# Stepwise replacement in a nanobody against a DUF4258 domain-containing protein

The binder covers a target surface of mixed character: a cluster of acidic side chains lies close to a stretch of basic ones, with small apolar patches beside them. Helices, strands and loops all contribute to it. The target is a DUF4258 domain-containing protein from Sphingomonadales, possibly one domain of a longer chain, and the binder is a nanobody of 120 residues. Every structure and every effect on binding described here is computed; none has been measured.

Target sequence: MRQATAKTVVDFKPSAERIQQTIRAIAEKDHKVFFGPHSKRRMHERGITRLDAVRVLKKGHVDGVIVPGDKVGEWKCKITGKVKGSREIGVVTIVSNGTSIFVKTVEWEDL

Starting binder sequence: QVQLQESGGGLVQPGGSLRLSCTASESLSSISRMGWYRQISGKERELVARIRFYSGRTDYSDSVKGRFTITRDNTKNTVYLQMNSLKRGDTAVYYCNASVLKDDETVHIWGQGTQVTVSS

Modelled complex:
């Protein structure tokens, strides 16, 4: 199988379907999903668990625009999905080089 | 500083129809969803219908499924709520809402509301 030429094309914006599949694949490897102090604080305040957030990354859908992150190879988007109890959460995430996820924030989607 | 402009409310008889519209200001970027919520007198504001801009997927409350339809005008930041087979229980103030991603947080922008009254 011929691979694409690696390392020369990193700025193409992924489709929603592609980034969603990438996020789901990364989320199956829990050690590749990172939470910073801000996201941990928000989750504590809101009563949303790491398990809830990871479940949404595994099964949710892209819900919004896909924009570049701060660094080359980074893409930011929000994934939404329902958790137990039928409430929906949103997980704002940066995908880095298709290999890891940094969770920027987690929020309830209902008003 | 109006970021959402609603129209289309009014008085209608049971069984009648109304069409609500909501246009988001072009200054609103990164809209992920737009939709309609309503507040029936004495109750909390509740979701009626919502459309997700990226996928086109819609959500409806059970009380309006099959009677109400939300659509989006792809050439404008406008959504419409077609309300058919209206019942007295649909009487409420209807609010447009837009969900916008700003600084890694979702911000909700609300319209001023438009009254829908279903009465003989």
């Amino acid at each position: 199988m011929r691979q694409a030429t690696a390392k020369t094309v990193v700025d193409f914006k992924p489709s929603a379907e592609r980034i969603q599949q990438t996020i789901r694949a990364i989320a199956e490897k829990d050690h590749k999903v990172f939470f910073g102090p801000h996201s941990k604080r928000r989750m504590h305040e809101r009563g949303i668990t790491r398990l809830d957030a990871v479940r949404v990354l595994k099964k949710g859908h892209v819900d919004g625009v896909i924009v570049p992150g701060d660094k080359v190879g980074e893409w930011k988007c929000k994934i939404t999905g329902k958790v137990k109890g039928s409430r929906e959460i949103g997980v704002v995430t940066i995908v880095s080089n298709g290999t890891s996820i940094f969770v920027k924030t987690v929020e309830w989607e209902d008003l | 500083q109006v970021q959402l402009q609603e129209s289309g409310g009014g008085l209608v008889q049971p069984g009648g129809s109304l069409r609500l519209s909501c246009t988001a200001s072009e200054s609103l970027s990164s809209i992920s969803r737009m939709g309609w919520y309503r507040q029936i007198s004495g109750k909390e504001r509740e979701l009626v219908a919502r459309i997700r801009f990226y996928s086109g997927r819609t959500d409806y409350s059970d009380s309006v499924k099959g009677r109400f339809t939300i659509t989006r005008d792809n050439t404008k930041n406008t959504v419409y709520l077609q309300m058919n087979s209206l019942k007295r229980g649909d009487t409420a103030v209807y609010y447009c809402n837009a969900s916008v991603l700003k600084d890694d947080e979702t911000v909700h922008i609300w319209g001023q509301g438009t009254q829908v009254t279903v009465s003989s």

Both chains are numbered sequentially from their first residue, so the nanobody numbers follow no antibody scheme.

In the starting model, binder Arg33 (CDR1), Arg50 and Arg52 (both CDR2) pair with the target acids Asp63, Glu88 and Glu109. In CDR3 the charges are reversed: binder Asp104 meets target Lys76 and Lys104, and binder Glu105 meets target Arg42 and Arg46. Binder Thr106 hydrogen-bonds to target Lys78 and Glu107. Apolar contacts come from binder Tyr54 against target Ala16, Val62, Gly64 and Val65, from binder Leu101 against target Val92, and from binder Tyr37, His108 and Trp110 against target Leu111. This design is the first current lead. Each step below is compared with the lead at that point.

Step 1. The replacement is histidine 108 to tyrosine, late in CDR3. It is predicted to be tolerated, with no real change in rank, and the current lead stays as it is. His108 rests against target Leu111. Tyr108 keeps that contact and adds a hydrogen bond to the backbone of target Asp110, while binder Arg50 loses its salt bridge with target Glu88. The gain and the loss may offset each other.

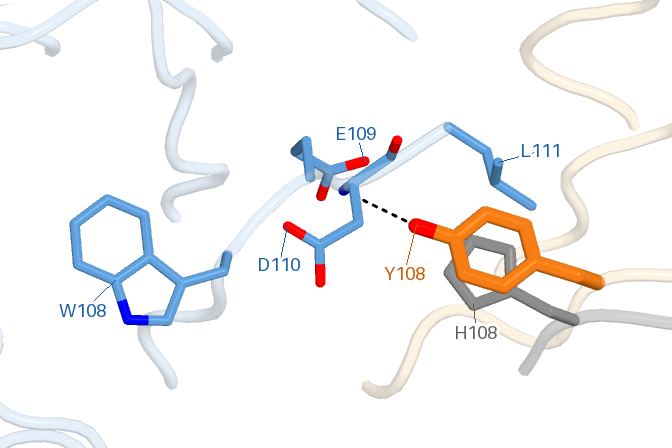
Histidine 108 to tyrosine, with the old side chain gray, the new one orange, and target residues Trp108, Glu109, Asp110 and Leu111 blue. These views use one predicted model apiece and draw its polar contacts as dashes; the description keeps to bonds found in a majority of the models.

Step 2. Three replacements are made together: tyrosine 54 to glycine in CDR2, and glutamate 105 to glycine and histidine 108 to tyrosine in CDR3. The group ranks lower, and the lead is kept. Tyr54 loses its apolar contacts, leaving only a backbone hydrogen bond to target Gly64, and Glu105 gives up its salt bridges with target Arg42 and Arg46. The binder also shifts, and Asp104 loses its lysine partners. Glycine has no side chain to replace what was there, but the separate costs cannot be told apart.

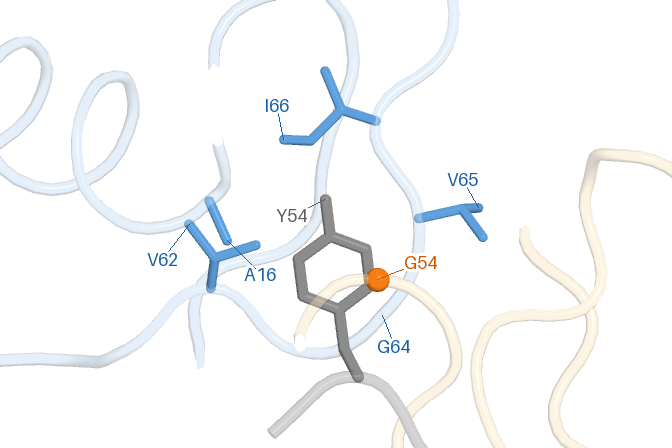
Tyrosine 54 to glycine, shown with target residues Ala16, Val62, Gly64, Val65 and Ile66.

Step 3. Serine 32 to alanine and arginine 33 to tyrosine, both in CDR1, are combined with threonine 106 to serine in CDR3. A loss is predicted, and the lead does not change. Arg33 has salt bridges with target Asp63, Glu88 and Glu109; Tyr33 keeps only contact with Asp63 and a hydrogen bond to Glu109. Ser106 holds the same hydrogen bonds as Thr106, and Ala32 touches Asp63. An uncharged tyrosine cannot pair with acids as arginine does, which probably contributes, though the three replacements are not separated.

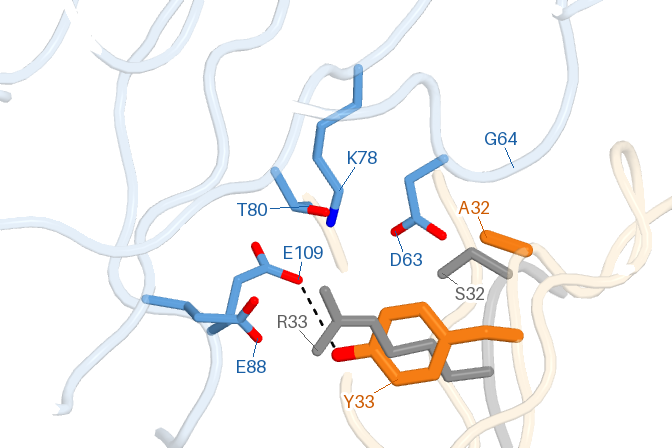
Arginine 33 to tyrosine and serine 32 to alanine, shown with target residues Asp63, Gly64, Lys78, Thr80, Glu88 and Glu109.

Step 4. Aspartate 104 to methionine, in CDR3, is tried alone. It is predicted to bind more weakly, so the lead stands. Asp104 sits between target Lys76 and Lys104 and forms salt bridges with both. Met104 leaves them and lies against target His38 instead. The likely reason is charge: methionine has none to offer two lysines.

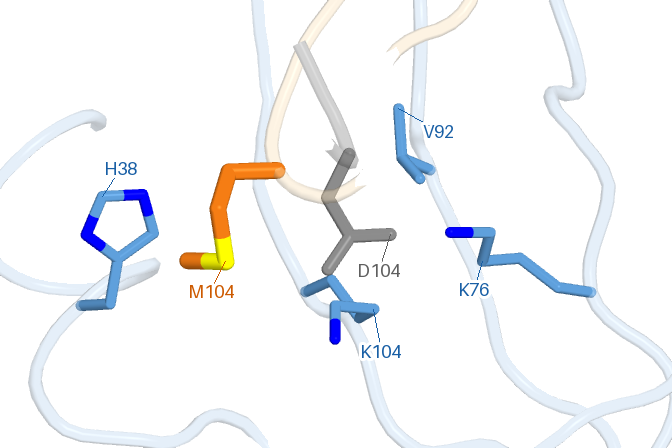
Aspartate 104 to methionine, shown with target residues His38, Lys76, Val92 and Lys104.

Step 5. Serine 32 to glutamate, in CDR1, comes next. It makes no clear difference to the predicted ranking and is not carried forward. Ser32 has only slight contact with target Asp63 and Gly64, whereas Glu32 forms a salt bridge with target Lys78. Meanwhile binder Arg33 loses its salt bridge with target Glu88. One ionic contact appears to be traded for another.

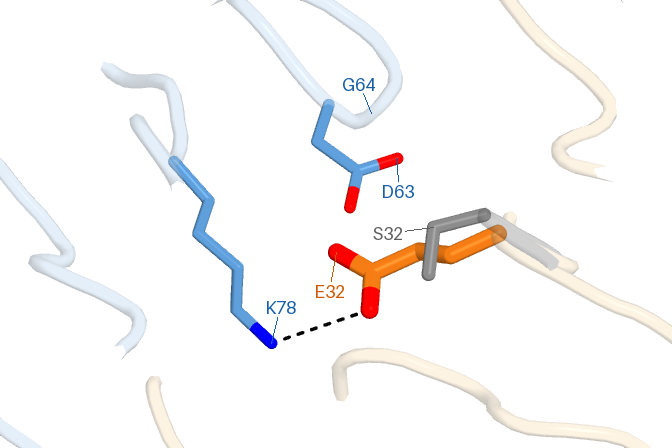
Serine 32 to glutamate, shown with target residues Asp63, Gly64 and Lys78.

Step 6. In CDR2, arginine 52 is replaced: arginine 52 to asparagine. The change is expected neither to help nor to hurt, and the lead remains the same. Arg52 has salt bridges with target Asp63 and Glu88 and a hydrogen bond to Thr80. Asn52 keeps only Asp63, through a hydrogen bond and close contact, and binder Glu105 loses target Arg46. Neighbouring Arg33 and Arg50 may supply enough positive charge to cover the loss.

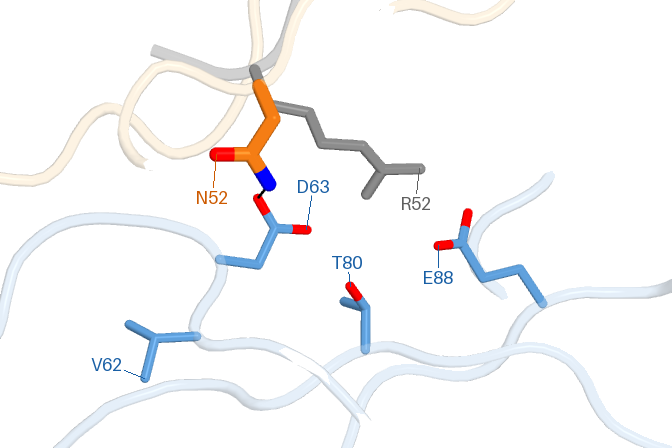
Arginine 52 to asparagine, shown with target residues Val62, Asp63, Thr80 and Glu88.

Step 7. The replacement is aspartate 103 to glycine, in CDR3. It is predicted to be advantageous and becomes the current lead. Asp103 has no lasting contact with the target, while the backbone of Gly103 hydrogen-bonds to target Lys76. Glycine's small size and flexibility may let the loop come close enough for this.

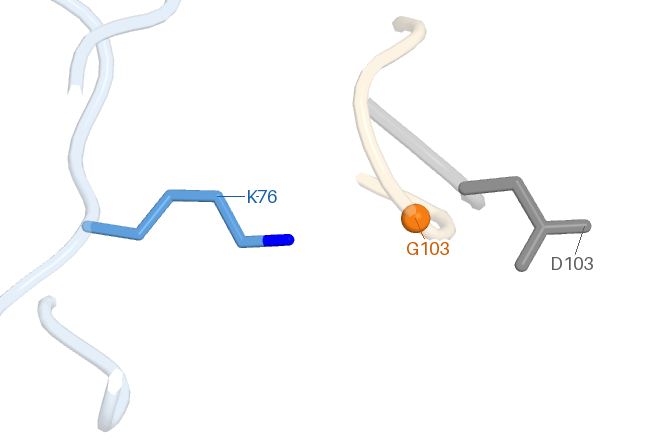
Aspartate 103 to glycine, shown with target residue Lys76.

Step 8. Serine 30 to aspartate in CDR1 is joined by leucine 101 to valine and aspartate 104 to threonine in CDR3. The predicted loss is large, and the lead with Gly103 is retained. The model finds no dependable placement for the altered binder, so there are no new contacts to compare. What is at stake is known: Leu101 covers target Val92, and Asp104 pairs with target Lys76 and Lys104. Threonine cannot replace that negative charge, but the collapse cannot be assigned to any one of the three.

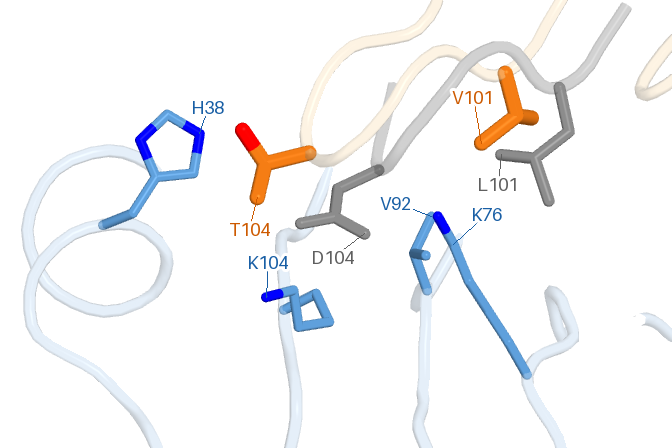
Aspartate 104 to threonine and leucine 101 to valine, shown with target residues His38, Lys76, Val92 and Lys104.

Step 9. Position 103 changes again, this time glycine 103 to proline. It ranks far lower, and Gly103 stays in the lead. The backbone hydrogen bond to target Lys76 disappears, leaving Pro103 in faint contact with Lys76 and Lys104. Nearby, binder Asp104 loses its salt bridge with Lys76, and Glu105 loses the one with target Arg42. Proline is rigid, so it probably disturbs the shape of the loop that holds these acids in place.

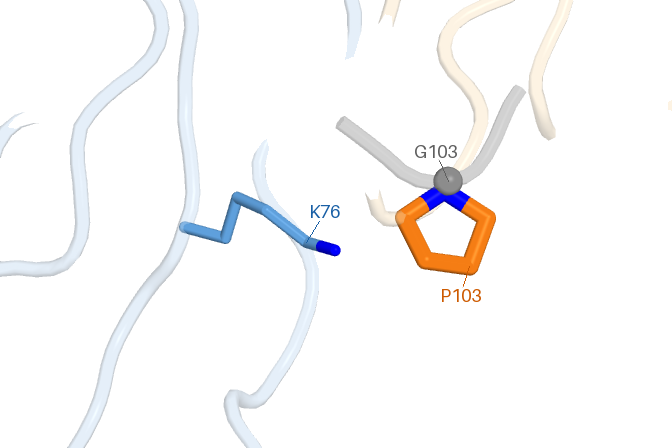
Glycine 103 to proline, shown with target residue Lys76.

Step 10. Tyrosine 54 to leucine, in CDR2, is made alone. It is predicted to bind more tightly, and the design carrying it is the new lead. In the previous lead, Tyr54 lies against target Gly64 and Val65; Leu54 moves onto target Ala16 and Val62. A compact, purely apolar side chain seems to suit this small apolar patch.

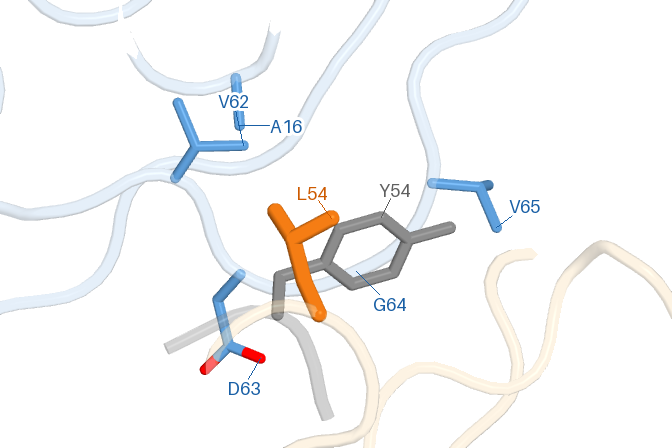
Tyrosine 54 to leucine, shown with target residues Ala16, Val62, Asp63, Gly64 and Val65.

Step 11. Serine 32 to asparagine in CDR1 is combined with leucine 101 to phenylalanine and threonine 106 to tyrosine in CDR3. The group is predicted to be severely damaging, and the lead is unchanged. Tyr106 loses the hydrogen bonds to target Lys78 and Glu107 and spreads over Val65, Lys76, Cys77, Lys78 and Val92. Phe101 leaves Val92 for Val65 and Val67, and Asn32 finds no steady partner. The binder shifts, and Arg33 loses target Glu88. Two larger aromatic side chains may crowd the site, though their shares remain unknown.

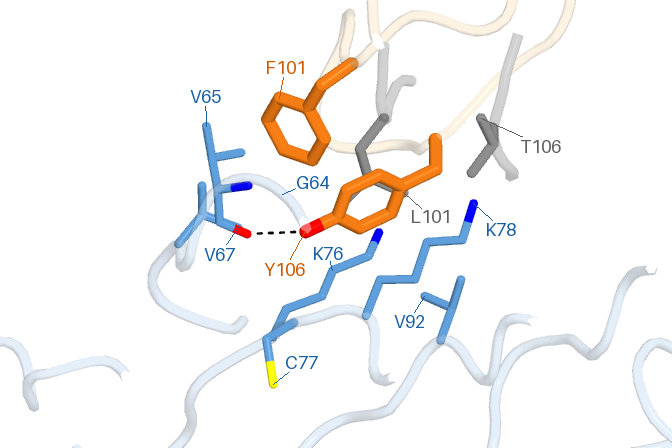
Threonine 106 to tyrosine and leucine 101 to phenylalanine, shown with target residues Gly64, Val65, Val67, Lys76, Cys77, Lys78 and Val92.

Step 12. Serine 29 to lysine and arginine 33 to aspartate, in CDR1, accompany arginine 57 to asparagine in CDR2. A large loss is predicted, and none of the three is kept. Arg33 gives up its salt bridges with target Asp63, Glu88 and Glu109, and Asp33 ends near Glu109 with the same charge. Asn57 loses the hydrogen bond to target His61, and Lys29 gains nothing steady. Putting an acid among acids is the likeliest main cause, but the group does not prove it.

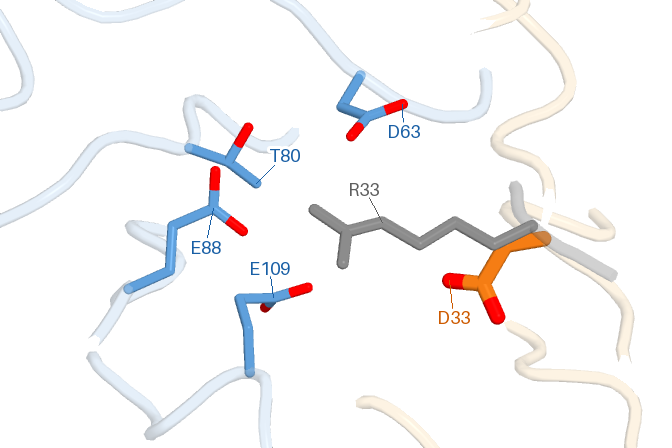
Arginine 33 to aspartate, shown with target residues Asp63, Thr80, Glu88 and Glu109.

Step 13. Glutamate 105 to glycine, in CDR3, is now tested on its own. It ranks lower, and Glu105 remains in the lead. Glu105 hydrogen-bonds to target His38, forms a salt bridge with Arg42 and lies against Thr105. Gly105 keeps only light contact with Val92, Thr105 and Glu107. Losing the charge that faces Arg42 plausibly outweighs any relief from the nearby acid, Glu107.

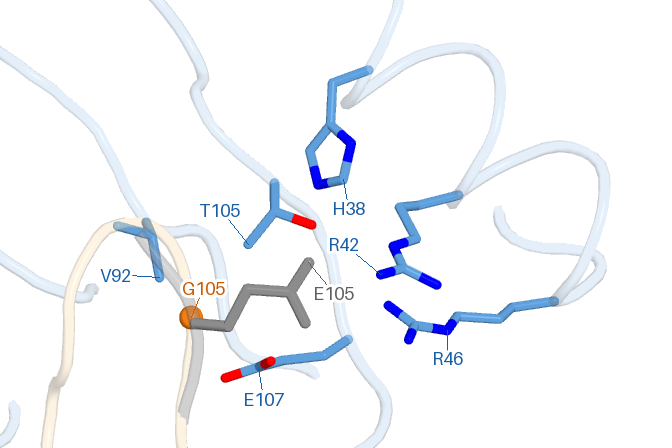
Glutamate 105 to glycine, shown with target residues His38, Arg42, Arg46, Val92, Thr105 and Glu107.

Step 14. Three replacements arrive together: serine 32 to asparagine in CDR1, phenylalanine 53 to leucine in CDR2, and lysine 102 to glutamate in CDR3. A gain is predicted, and all three enter the new lead. Asn32 settles against target Gly64 and hydrogen-bonds to the backbone of Val65, where Ser32 made only slight contact. Neither residue 53 nor residue 102 has a steady target contact before or after, while binder Leu101 adds contact with target Lys76. Asparagine's longer polar side chain may account for part of the gain, but no single replacement can be credited.

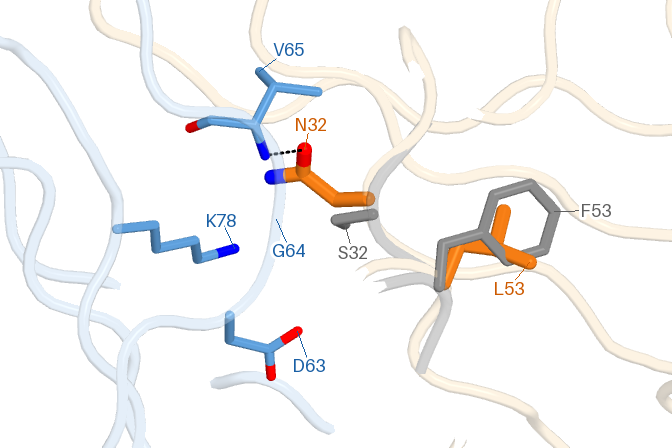
Serine 32 to asparagine and phenylalanine 53 to leucine, shown with target residues Asp63, Gly64, Val65 and Lys78.

Step 15. Threonine 106 to phenylalanine is a single replacement in CDR3. It is expected to hurt badly, and Thr106 is retained. The hydrogen bonds to target Lys78 and Glu107 give way to contact with Lys78 and Val92. Binder Arg33 loses its salt bridges with target Asp63 and Glu88, and Arg50 also loses Glu88. Phenylalanine's side chain cannot hydrogen-bond as threonine's can, and its bulk may disturb the neighbouring arginines.

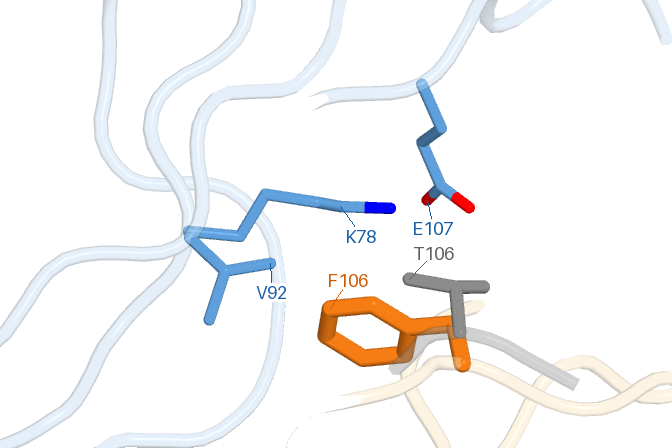
Threonine 106 to phenylalanine, shown with target residues Lys78, Val92 and Glu107.

Step 16. Isoleucine 31 to aspartate, in CDR1, follows. The predicted loss is again large, and the lead stands. Ile31 only grazes target Val65, and with Asp31 the model gives no reliable placement. So slight a contact does not explain so large an effect; a charge where an apolar side chain sat may be part of it.

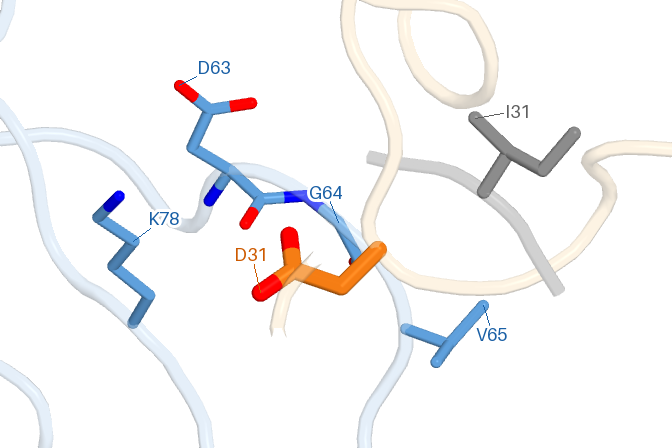
Isoleucine 31 to aspartate, shown with target residues Asp63, Gly64, Val65 and Lys78.

Step 17. Leucine 54 to tyrosine restores the original CDR2 residue in the present lead. It is predicted to bind more weakly, so Leu54 stays. Leu54 touches target Ala16, Val62 and Gly64, whereas Tyr54 moves to Gly64 and Val65. As in step 10, the smaller apolar side chain appears to fit this patch more closely.

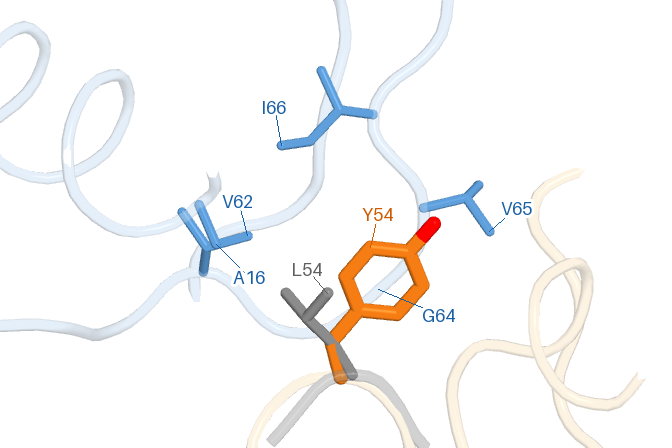
Leucine 54 to tyrosine, shown with target residues Ala16, Val62, Gly64, Val65 and Ile66.

Step 18. The replacement is serine 29 to threonine, in CDR1. It ranks level with the lead, which is left as it was. Both residues make only marginal contact with target Val65. The two side chains are alike in polarity and close in size, which fits the lack of effect.

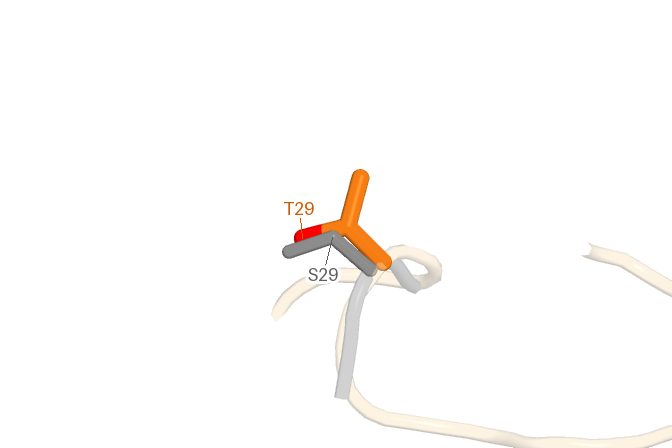
Serine 29 to threonine, with no target residue close enough to be drawn.

The overall best design is therefore the lead from step 14. It differs from the start by asparagine 32, leucine 53, leucine 54, glutamate 102 and glycine 103, and is predicted to rank far higher than the starting binder.

Final binder sequence: QVQLQESGGGLVQPGGSLRLSCTASESLSSINRMGWYRQISGKERELVARIRLLSGRTDYSDSVKGRFTITRDNTKNTVYLQMNSLKRGDTAVYYCNASVLEGDETVHIWGQGTQVTVSS

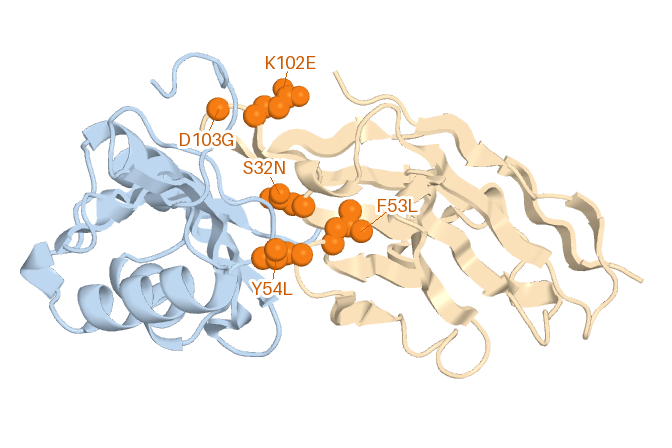
The whole final complex, with the target pale blue, the binder pale orange, and the side chains that differ from the start as orange spheres.

What this target wants, as far as the predictions go, is charge of the correct sign in two places. Its acids Asp63, Glu88 and Glu109 favor arginine at binder position 33; tyrosine and aspartate there appear only in losing groups. Arg50 and Arg52 support the same area, although asparagine is tolerated at 52. Its basic residues favor aspartate at 104, facing Lys76 and Lys104, and glutamate at 105, facing Arg42. Removing either charge in a single replacement is predicted to cost binding.

Between these, the predictions favor glycine at 103, where proline is strongly disfavored, and a small hydrogen-bonding residue at 106, where phenylalanine alone is very damaging. Serine at 106 keeps the contacts but is untested alone. Leucine is preferred to tyrosine at 54, a result seen in both directions. Leu101 is best left in place, since valine and phenylalanine occur only in groups that fail. At 108, histidine and tyrosine rank alike against Leu111.

Asparagine at 32 belongs to one gaining group and one losing group, so its value remains open. The chief things to avoid are an acid at position 31 or 33, bulky aromatics at 106, and a rigid residue at 103.